The target is a four-helix bundle protein from bacteria of the order Eubacteriales. The site considered here is mostly helical, with a short stretch of loop, and it mixes hydrophobic side chains with several lysines and a few acidic residues.

Target sequence: MEYVQDVNDDMLVLESREDYLDNVKHYMNLKVWQKSHQLAINMYKLTNKFPPDERYGMTNQIRRAVASIPTNIAEGHGRNSFGDFKRFISISIGSANEVEYLLLLSKDLGYINQESYEMLSKDLLIVLKMLQALKRAIEAKCNQNRL

The binder is a nanobody (VHH), whose starting sequence is: QVQLVESGGGLVQAGDSLRLSCAASGRTSSNASMGWFRQALGKEREFVAVIIQWIDIAYYTDSVKGRFTISRDNAKNTVYLQMNSLKPEDTAVYYCARDDEYDFYGYDDPDDYDYWGQGTQVTVSS

Predicted complex (target, then binder):
Amino acid sequence: MEYVQDVNDDMLVLESREDYLDNVKHYMNLKVWQKSHQLAINMYKLTNKFPPDERYGMTNQIRRAVASIPTNIAEGHGRNSFGDFKRFISISIGSANEVEYLLLLSKDLGYINQESYEMLSKDLLIVLKMLQALKRAIEAKCNQNRL
Amino acid sequence: QVQLVESGGGLVQAGDSLRLSCAASGRTSSNASMGWFRQALGKEREFVAVIIQWIDIAYYTDSVKGRFTISRDNAKNTVYLQMNSLKPEDTAVYYCARDDEYDFYGYDDPDDYDYWGQGTQVTVSS
Repeated sequence: MEYVQDVNDDMLVLESREDYLDNVKHYMNLKVWQKSHQLAINMYKLTNKFPPDERYGMTNQIRRAVASIPTNIAEGHGRNSFGDFKRFISISIGSANEVEYLLLLSKDLGYINQESYEMLSKDLLIVLKMLQALKRAIEAKCNQNRL
Repeated sequence: QVQLVESGGGLVQAGDSLRLSCAASGRTSSNASMGWFRQALGKEREFVAVIIQWIDIAYYTDSVKGRFTISRDNAKNTVYLQMNSLKPEDTAVYYCARDDEYDFYGYDDPDDYDYWGQGTQVTVSS
């Protein structure tokens, strides 16, 4: 049986096992997830101001792309394989690239001003750099020990 | 709520080894970045090494690669820095640092770390 019985909570083994399981499954401790989550929040707020005619066009498209970034980080983190994790991080990178384009298009269409475009692009670039660094770390582990 | 206590510093000769320890106490997460920074007299604090616990990956500054090894003991909530082939330029106060959230991009920036020990002096004489 994988789970050890109802031993009292003051046992080091029980606390260590519960802490391990909780912490291993918590993608929220990844800074790249936190920053991409905040980016998604900011993008939802910004796109509230988009023209109503874009509700099912640009507004929907950019929201789906930006939400996909933290979603795929969470999905990949839950996998038991670093190879699968790498695949989901690659999807997040692709979604970040889609957001980059849609943000530029939104600026060129006049839906957001230059200042908002620059601020969100800077935040997105940081997320992209963090995703690429995470992917490189996963690749290093895949090459060493196939986790 | 986290307290970090370094130990193991001292005066040694060039070529010697030392092992630093950093014990964390208080309310701690097992999914942290823990590492070492050092500050020589008259210089800025610089990154030495970090271990990112959940994936067990370590990073080192270039000047210590191959000589220093960071490791951890999760049961004791302790991180170690094994320093071999010490040089006079390794002389510094060594600080343990902890960040309760982790990434693979900004691990060498001291501003990202929430908790610091008080430091332990390492002096390497020629």

Residues are numbered sequentially along each chain, not by an antibody convention. All structures and binding outcomes here are computed predictions, with no measured affinities to support them.

The starting nanobody engages the site through CDR2 and CDR3. In CDR2, Trp54 lies against target His77 and Phe85, Ile55 against Phe82 and Lys141, and Ile57 against Ala137 and Lys141. In CDR3, Asp99, Glu101 and Asp103 gather around target Lys31, while Tyr102 pairs its backbone with that of target Asn29 and Lys31. Binder Phe104 and Tyr105 cover the target helix between Lys129 and Ala137. Each mutant is made from, and compared with, the best design so far, called the incumbent.

The substitution p.Asp112Tyr, in CDR3, is predicted to be severely damaging. Asp112 only grazes target Lys31, yet with tyrosine in its place the nanobody cannot be positioned reliably on the target. So slight a contact does not explain so large an effect, although losing a negative charge near the lysine, or adding a bulky ring, may contribute.

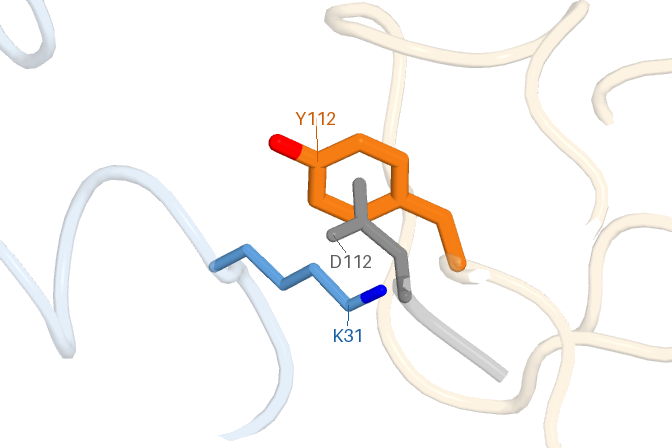
The p.Asp112Tyr substitution beside target Lys31, with the old side chain in gray, the new one in orange and the target residue in blue. Dashes in these pictures mark polar contacts in a single prediction; only those that persist from model to model count as bonds in the text.

Elsewhere in CDR3, p.Asp99Gly is also predicted to be highly damaging. Asp99 forms a salt bridge with target Lys31, and the mutant has no dependable binding geometry. Glycine both deletes the carboxylate and frees the backbone, so either the missing ion pair or a looser loop could be responsible.

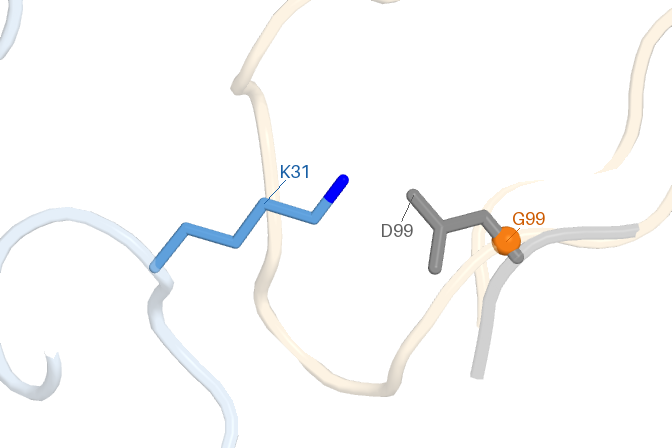
The p.Asp99Gly mutant laid onto the incumbent's pose, with target Lys31.

With p.Asp99Gln, the predicted effect is again severely damaging. The bound arrangement is once more uncertain. Glutamine can form hydrogen bonds and lacks the flexibility of glycine, but it cannot reproduce the salt bridge to target Lys31. Together, the two mutants suggest that the short, charged side chain itself matters at position 99.

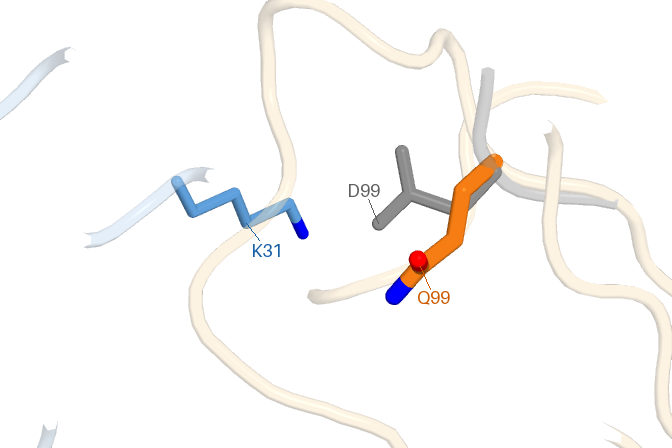
The p.Asp99Gln mutant superimposed on the incumbent's pose near target Lys31.

The CDR3 substitution p.Glu101Val is predicted to be advantageous. Glu101 rests against target Lys31 and Gln34 without forming a salt bridge, and valine keeps only the Lys31 contact. Meanwhile binder Asp103 gains a salt bridge to that lysine, and in CDR2, Trp54 reaches target Leu134 and Ile55 reaches target Ala137. A plausible reading is that a small hydrophobic group suits the hydrocarbon stem of the lysine, leaving its charged tip to neighboring acids. This mutant becomes the incumbent.

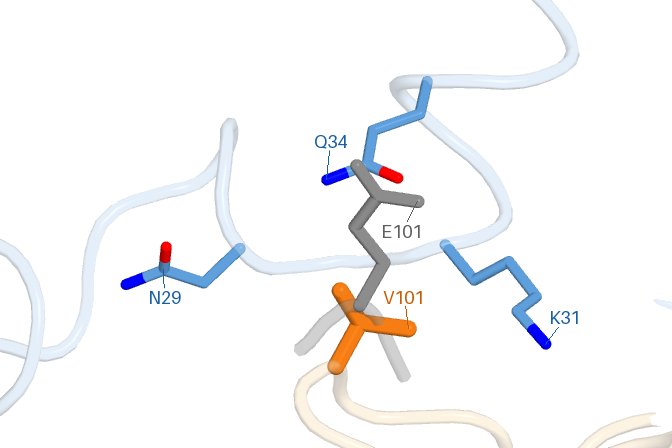
The p.Glu101Val substitution with target Asn29, Lys31 and Gln34.

In the new incumbent, p.Tyr105Glu is predicted to be strongly damaging. This CDR3 tyrosine lies across target Lys129 and Met130, contacts that glutamate exchanges for a salt bridge with target Arg136. Binder Asp56 gains a backbone hydrogen bond to target Lys141, and Val101 meets target Gln34, but Trp54 parts from target Leu30 and Leu134, and Ile55 from target Ala137. The new polar contacts apparently cannot repay the lost hydrophobic packing.

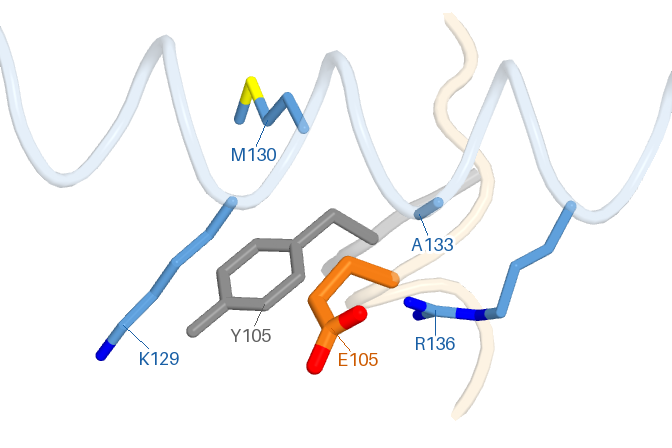
The p.Tyr105Glu substitution with target Lys129, Met130, Ala133 and Arg136.

A shorter acid, introduced by p.Tyr105Asp, is likewise predicted to be very damaging. Aspartate merely brushes target Lys129 and Ala133 and does not reach Met130. The backbone hydrogen bond from binder Asp56 to target Lys141 appears again, but seems a poor exchange for the surface that the ring covers.

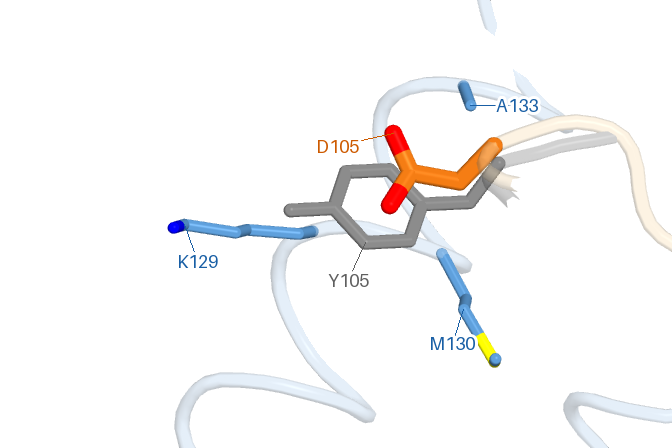
The p.Tyr105Asp substitution beside target Lys129, Met130 and Ala133.

The mutant p.Asp112Glu gives a damaging result in the prediction. Its extra methylene group turns a marginal contact with target Lys31 into a salt bridge, and binder Asp56 gains the backbone hydrogen bond to target Lys141. These gains do not account for the outcome, a reminder that an added interaction need not improve a design.

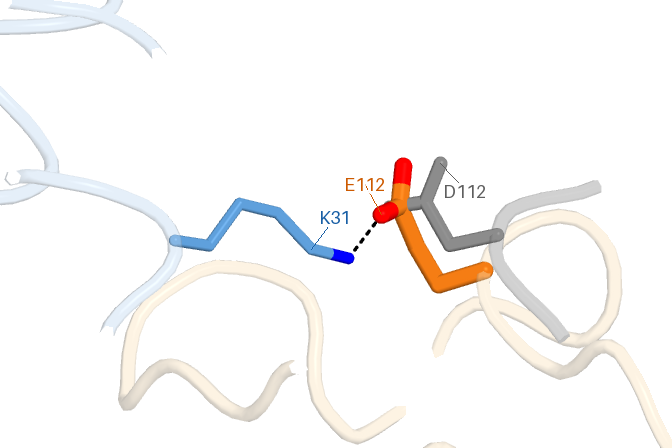
The p.Asp112Glu substitution next to target Lys31.

Enlarging the aromatic side chain with p.Tyr105Trp is predicted to be severely damaging. Whereas tyrosine sits on target Lys129 and Met130, the tryptophan mutant yields no trustworthy model of the complex. Aromatic character alone thus appears insufficient, and the larger indole may not fit against this part of the helix.

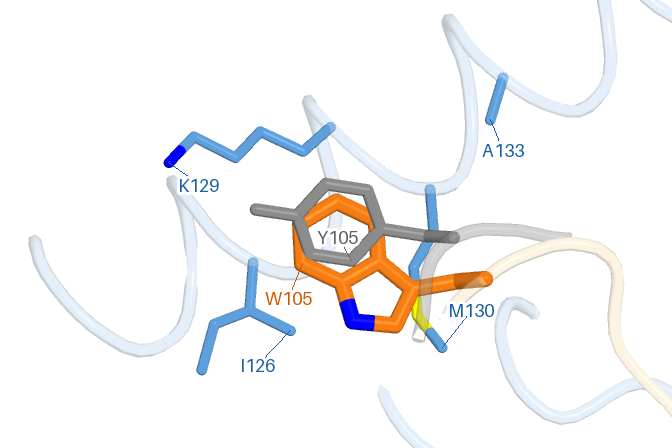
The p.Tyr105Trp substitution with target Ile126, Lys129, Met130 and Ala133.

For p.Tyr105Leu, too, the predicted effect is highly damaging. Leucine touches target Lys129 and Ala133 but gives up the tyrosine's contact with Met130, while binder Ile55 shifts from target Ala137 to Ile138. A branched aliphatic group is hydrophobic, but it probably lacks the reach and flat face that this surface favors.

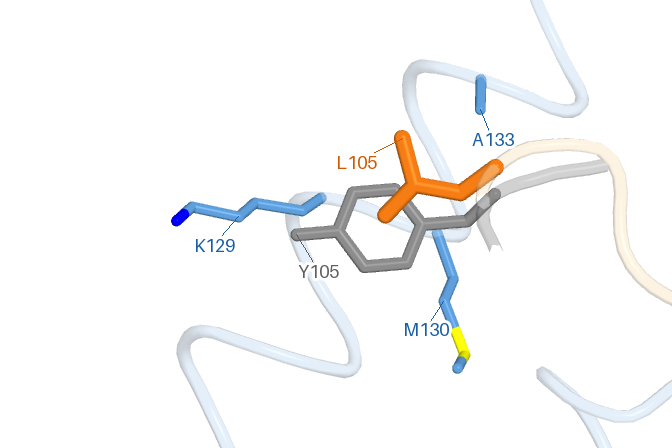
The p.Tyr105Leu substitution alongside target Lys129, Met130 and Ala133.

A neutral amide at the same position, p.Tyr105Gln, is predicted to be strongly damaging. The tyrosine's packing against target Lys129 and Met130 gives way to a complex too uncertain to interpret. Because glutamine is uncharged, the result suggests that the acidic mutants suffer from the loss of tyrosine and not simply from their charge.

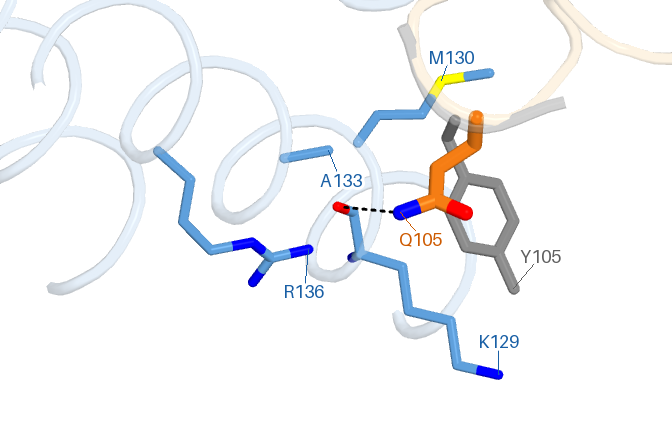
The p.Tyr105Gln substitution with target Lys129, Met130, Ala133 and Arg136.

In CDR2, p.Trp54Phe is predicted to be advantageous. The incumbent's Trp54 nestles among target Lys25, Leu30, His77, Phe85 and Leu134, and makes a backbone hydrogen bond to Lys25. Phenylalanine loses that bond and the Leu134 contact but keeps the rest. Its neighbors in the binder gain contacts: Gln53 and Asp56 form backbone hydrogen bonds to target Lys25 and Lys141, respectively, and Ile55 meets target Ile138. The smaller ring may let the whole loop settle more closely. The substitution joins Val101 in the incumbent.

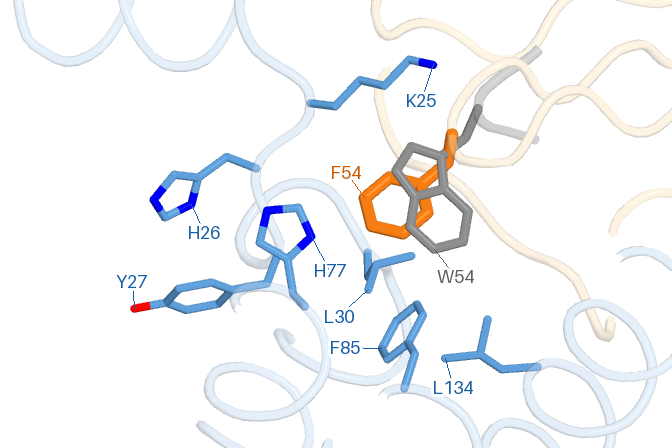
The p.Trp54Phe substitution among target Lys25, His26, Tyr27, Leu30, His77, Phe85 and Leu134.

On this background, p.Asp112Glu is predicted to be tolerated, with essentially no change. Asp112 now forms its own salt bridge with target Lys31, and glutamate preserves it. Binder Arg27 loses a salt bridge to target Asp22, and Gln53 its backbone hydrogen bond to target Lys25, at no evident net cost. The effect of a substitution can therefore depend on the design that receives it. The incumbent retains aspartate.

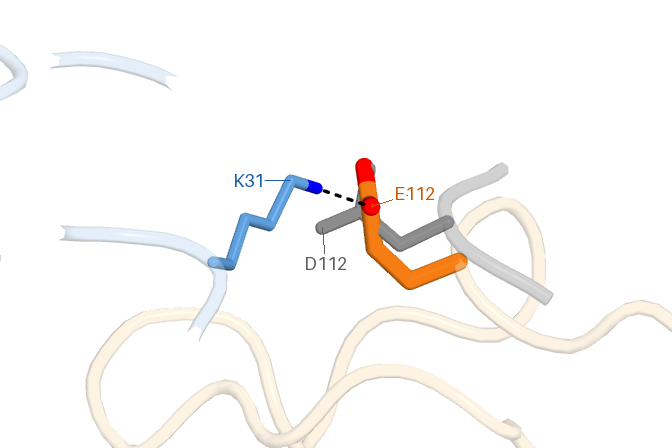
The p.Asp112Glu substitution in the Phe54 design, with target Lys31.

Shrinking a CDR3 side chain through p.Tyr105Ser is predicted to be very damaging. Tyrosine here spans target Lys129, Met130 and Ala133, whereas serine touches only Met130. Retaining a hydroxyl group and a contact with the methionine is apparently not enough without the breadth of the ring.

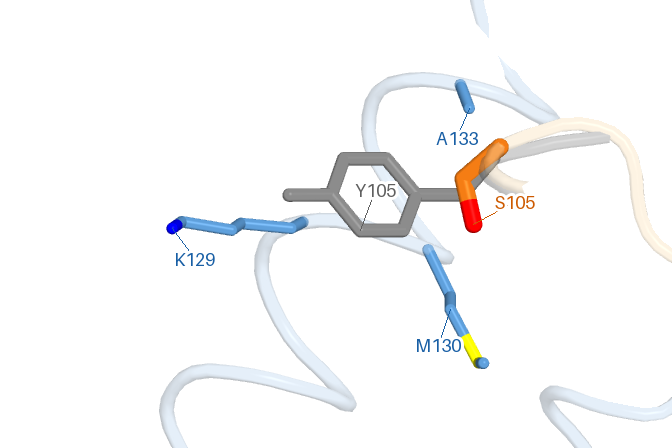
The p.Tyr105Ser substitution beside target Lys129, Met130 and Ala133.

The nearby substitution p.Asp103Thr has a severely damaging predicted effect. Threonine still lies against target Lys31 but cannot form the aspartate's salt bridge, and binder Tyr105 also loses touch with target Ala133. Since packing on the lysine survives, charge is probably the important property at position 103.

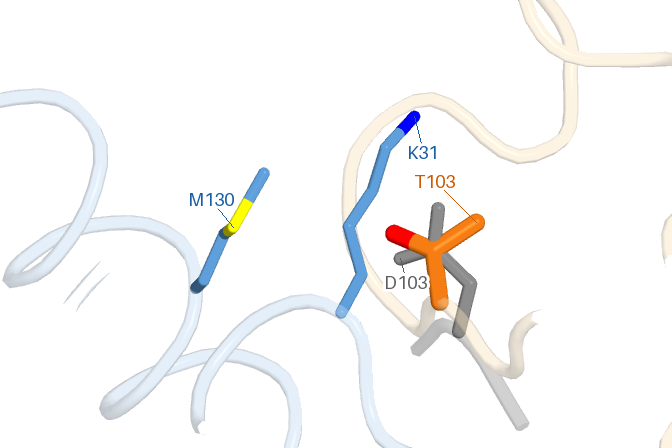
The p.Asp103Thr substitution with target Lys31 and Met130.

Removal of a hydroxyl group in CDR2, by p.Tyr59Phe, is predicted to be tolerated, leaving the design about level with the incumbent. Tyr59 scarcely reaches target Ala137, and phenylalanine makes fuller contact with it. That contact seems too peripheral to matter much, and the substitution is not carried forward.

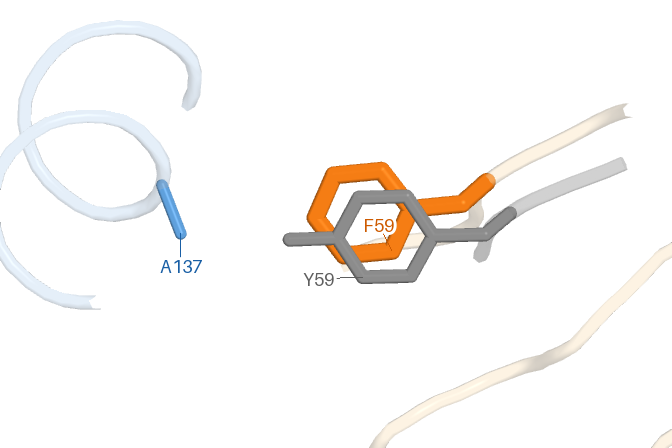
The p.Tyr59Phe substitution near target Ala137.

In CDR3, p.Tyr102Lys is predicted to be damaging. Lysine preserves the main-chain hydrogen bonds with target Asn29 and Lys31 and still lies against Asn29, but the tyrosine's contact with target Leu30 disappears. So does the backbone hydrogen bond between binder Gln53 and target Lys25. The ring probably adds useful hydrophobic packing to the backbone pairing, and a positive charge may also be unwelcome so near the target's lysines.

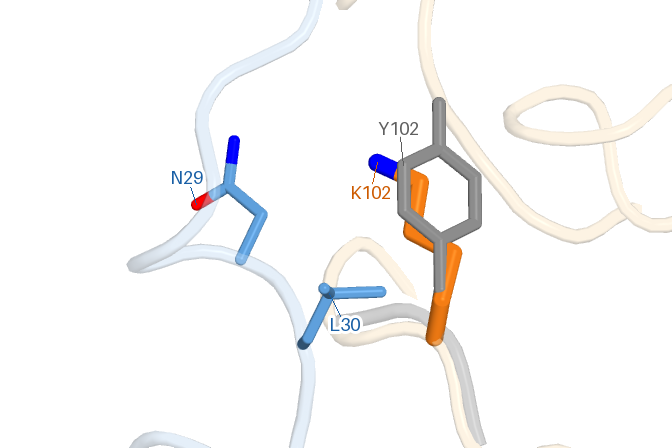
The p.Tyr102Lys substitution with target Asn29 and Leu30.

The best design overall carries p.Trp54Phe and p.Glu101Val. It is predicted to be far better than the starting nanobody, and its interface is modelled with confidence.

Its sequence is: QVQLVESGGGLVQAGDSLRLSCAASGRTSSNASMGWFRQALGKEREFVAVIIQFIDIAYYTDSVKGRFTISRDNAKNTVYLQMNSLKPEDTAVYYCARDDVYDFYGYDDPDDYDYWGQGTQVTVSS

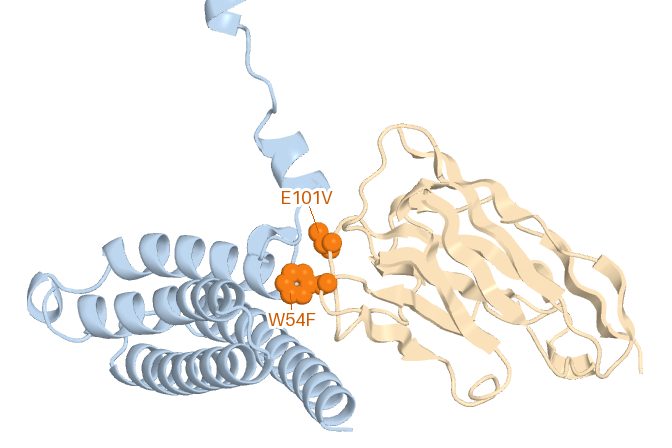
The whole final complex, with the target in pale blue, the binder in pale orange and the substituted side chains, Phe54 and Val101, as orange spheres.

The predictions favor a binder that surrounds target Lys31 with short acidic side chains and a little hydrophobic packing. In the final model, binder Asp103 and Asp112 form the salt bridges, Val101 lies against the lysine, and Tyr102 pairs with the adjoining backbone while covering target Leu30. Asp99 appears important in the starting design, although it is not among the final contacts. Along the target helix from Lys129 to Ala137, binder Phe104 and Tyr105 supply flat aromatic surfaces, and tyrosine is strongly preferred to every replacement tried at position 105.

In CDR2, the predictions favor phenylalanine over tryptophan at position 54, against target Lys25, Leu30, His77 and Phe85. Binder Ile55 and Ile57 extend this hydrophobic patch toward target Phe82, Ala137 and Ile138. Polar contacts complete the modelled interface, although no mutant tests them directly: Gln53 and Asp56 engage target lysines, while in CDR1, Arg27 pairs with target Asp19 and Asp22, and Asn31 bonds to the nearby target backbone.

The changes to avoid, on these predictions, are removing the charge at binder positions 99, 103 or 112, placing lysine at 102, and exchanging Tyr105 for a smaller, acidic, aliphatic or bulkier residue, even when the exchange offers a new salt bridge.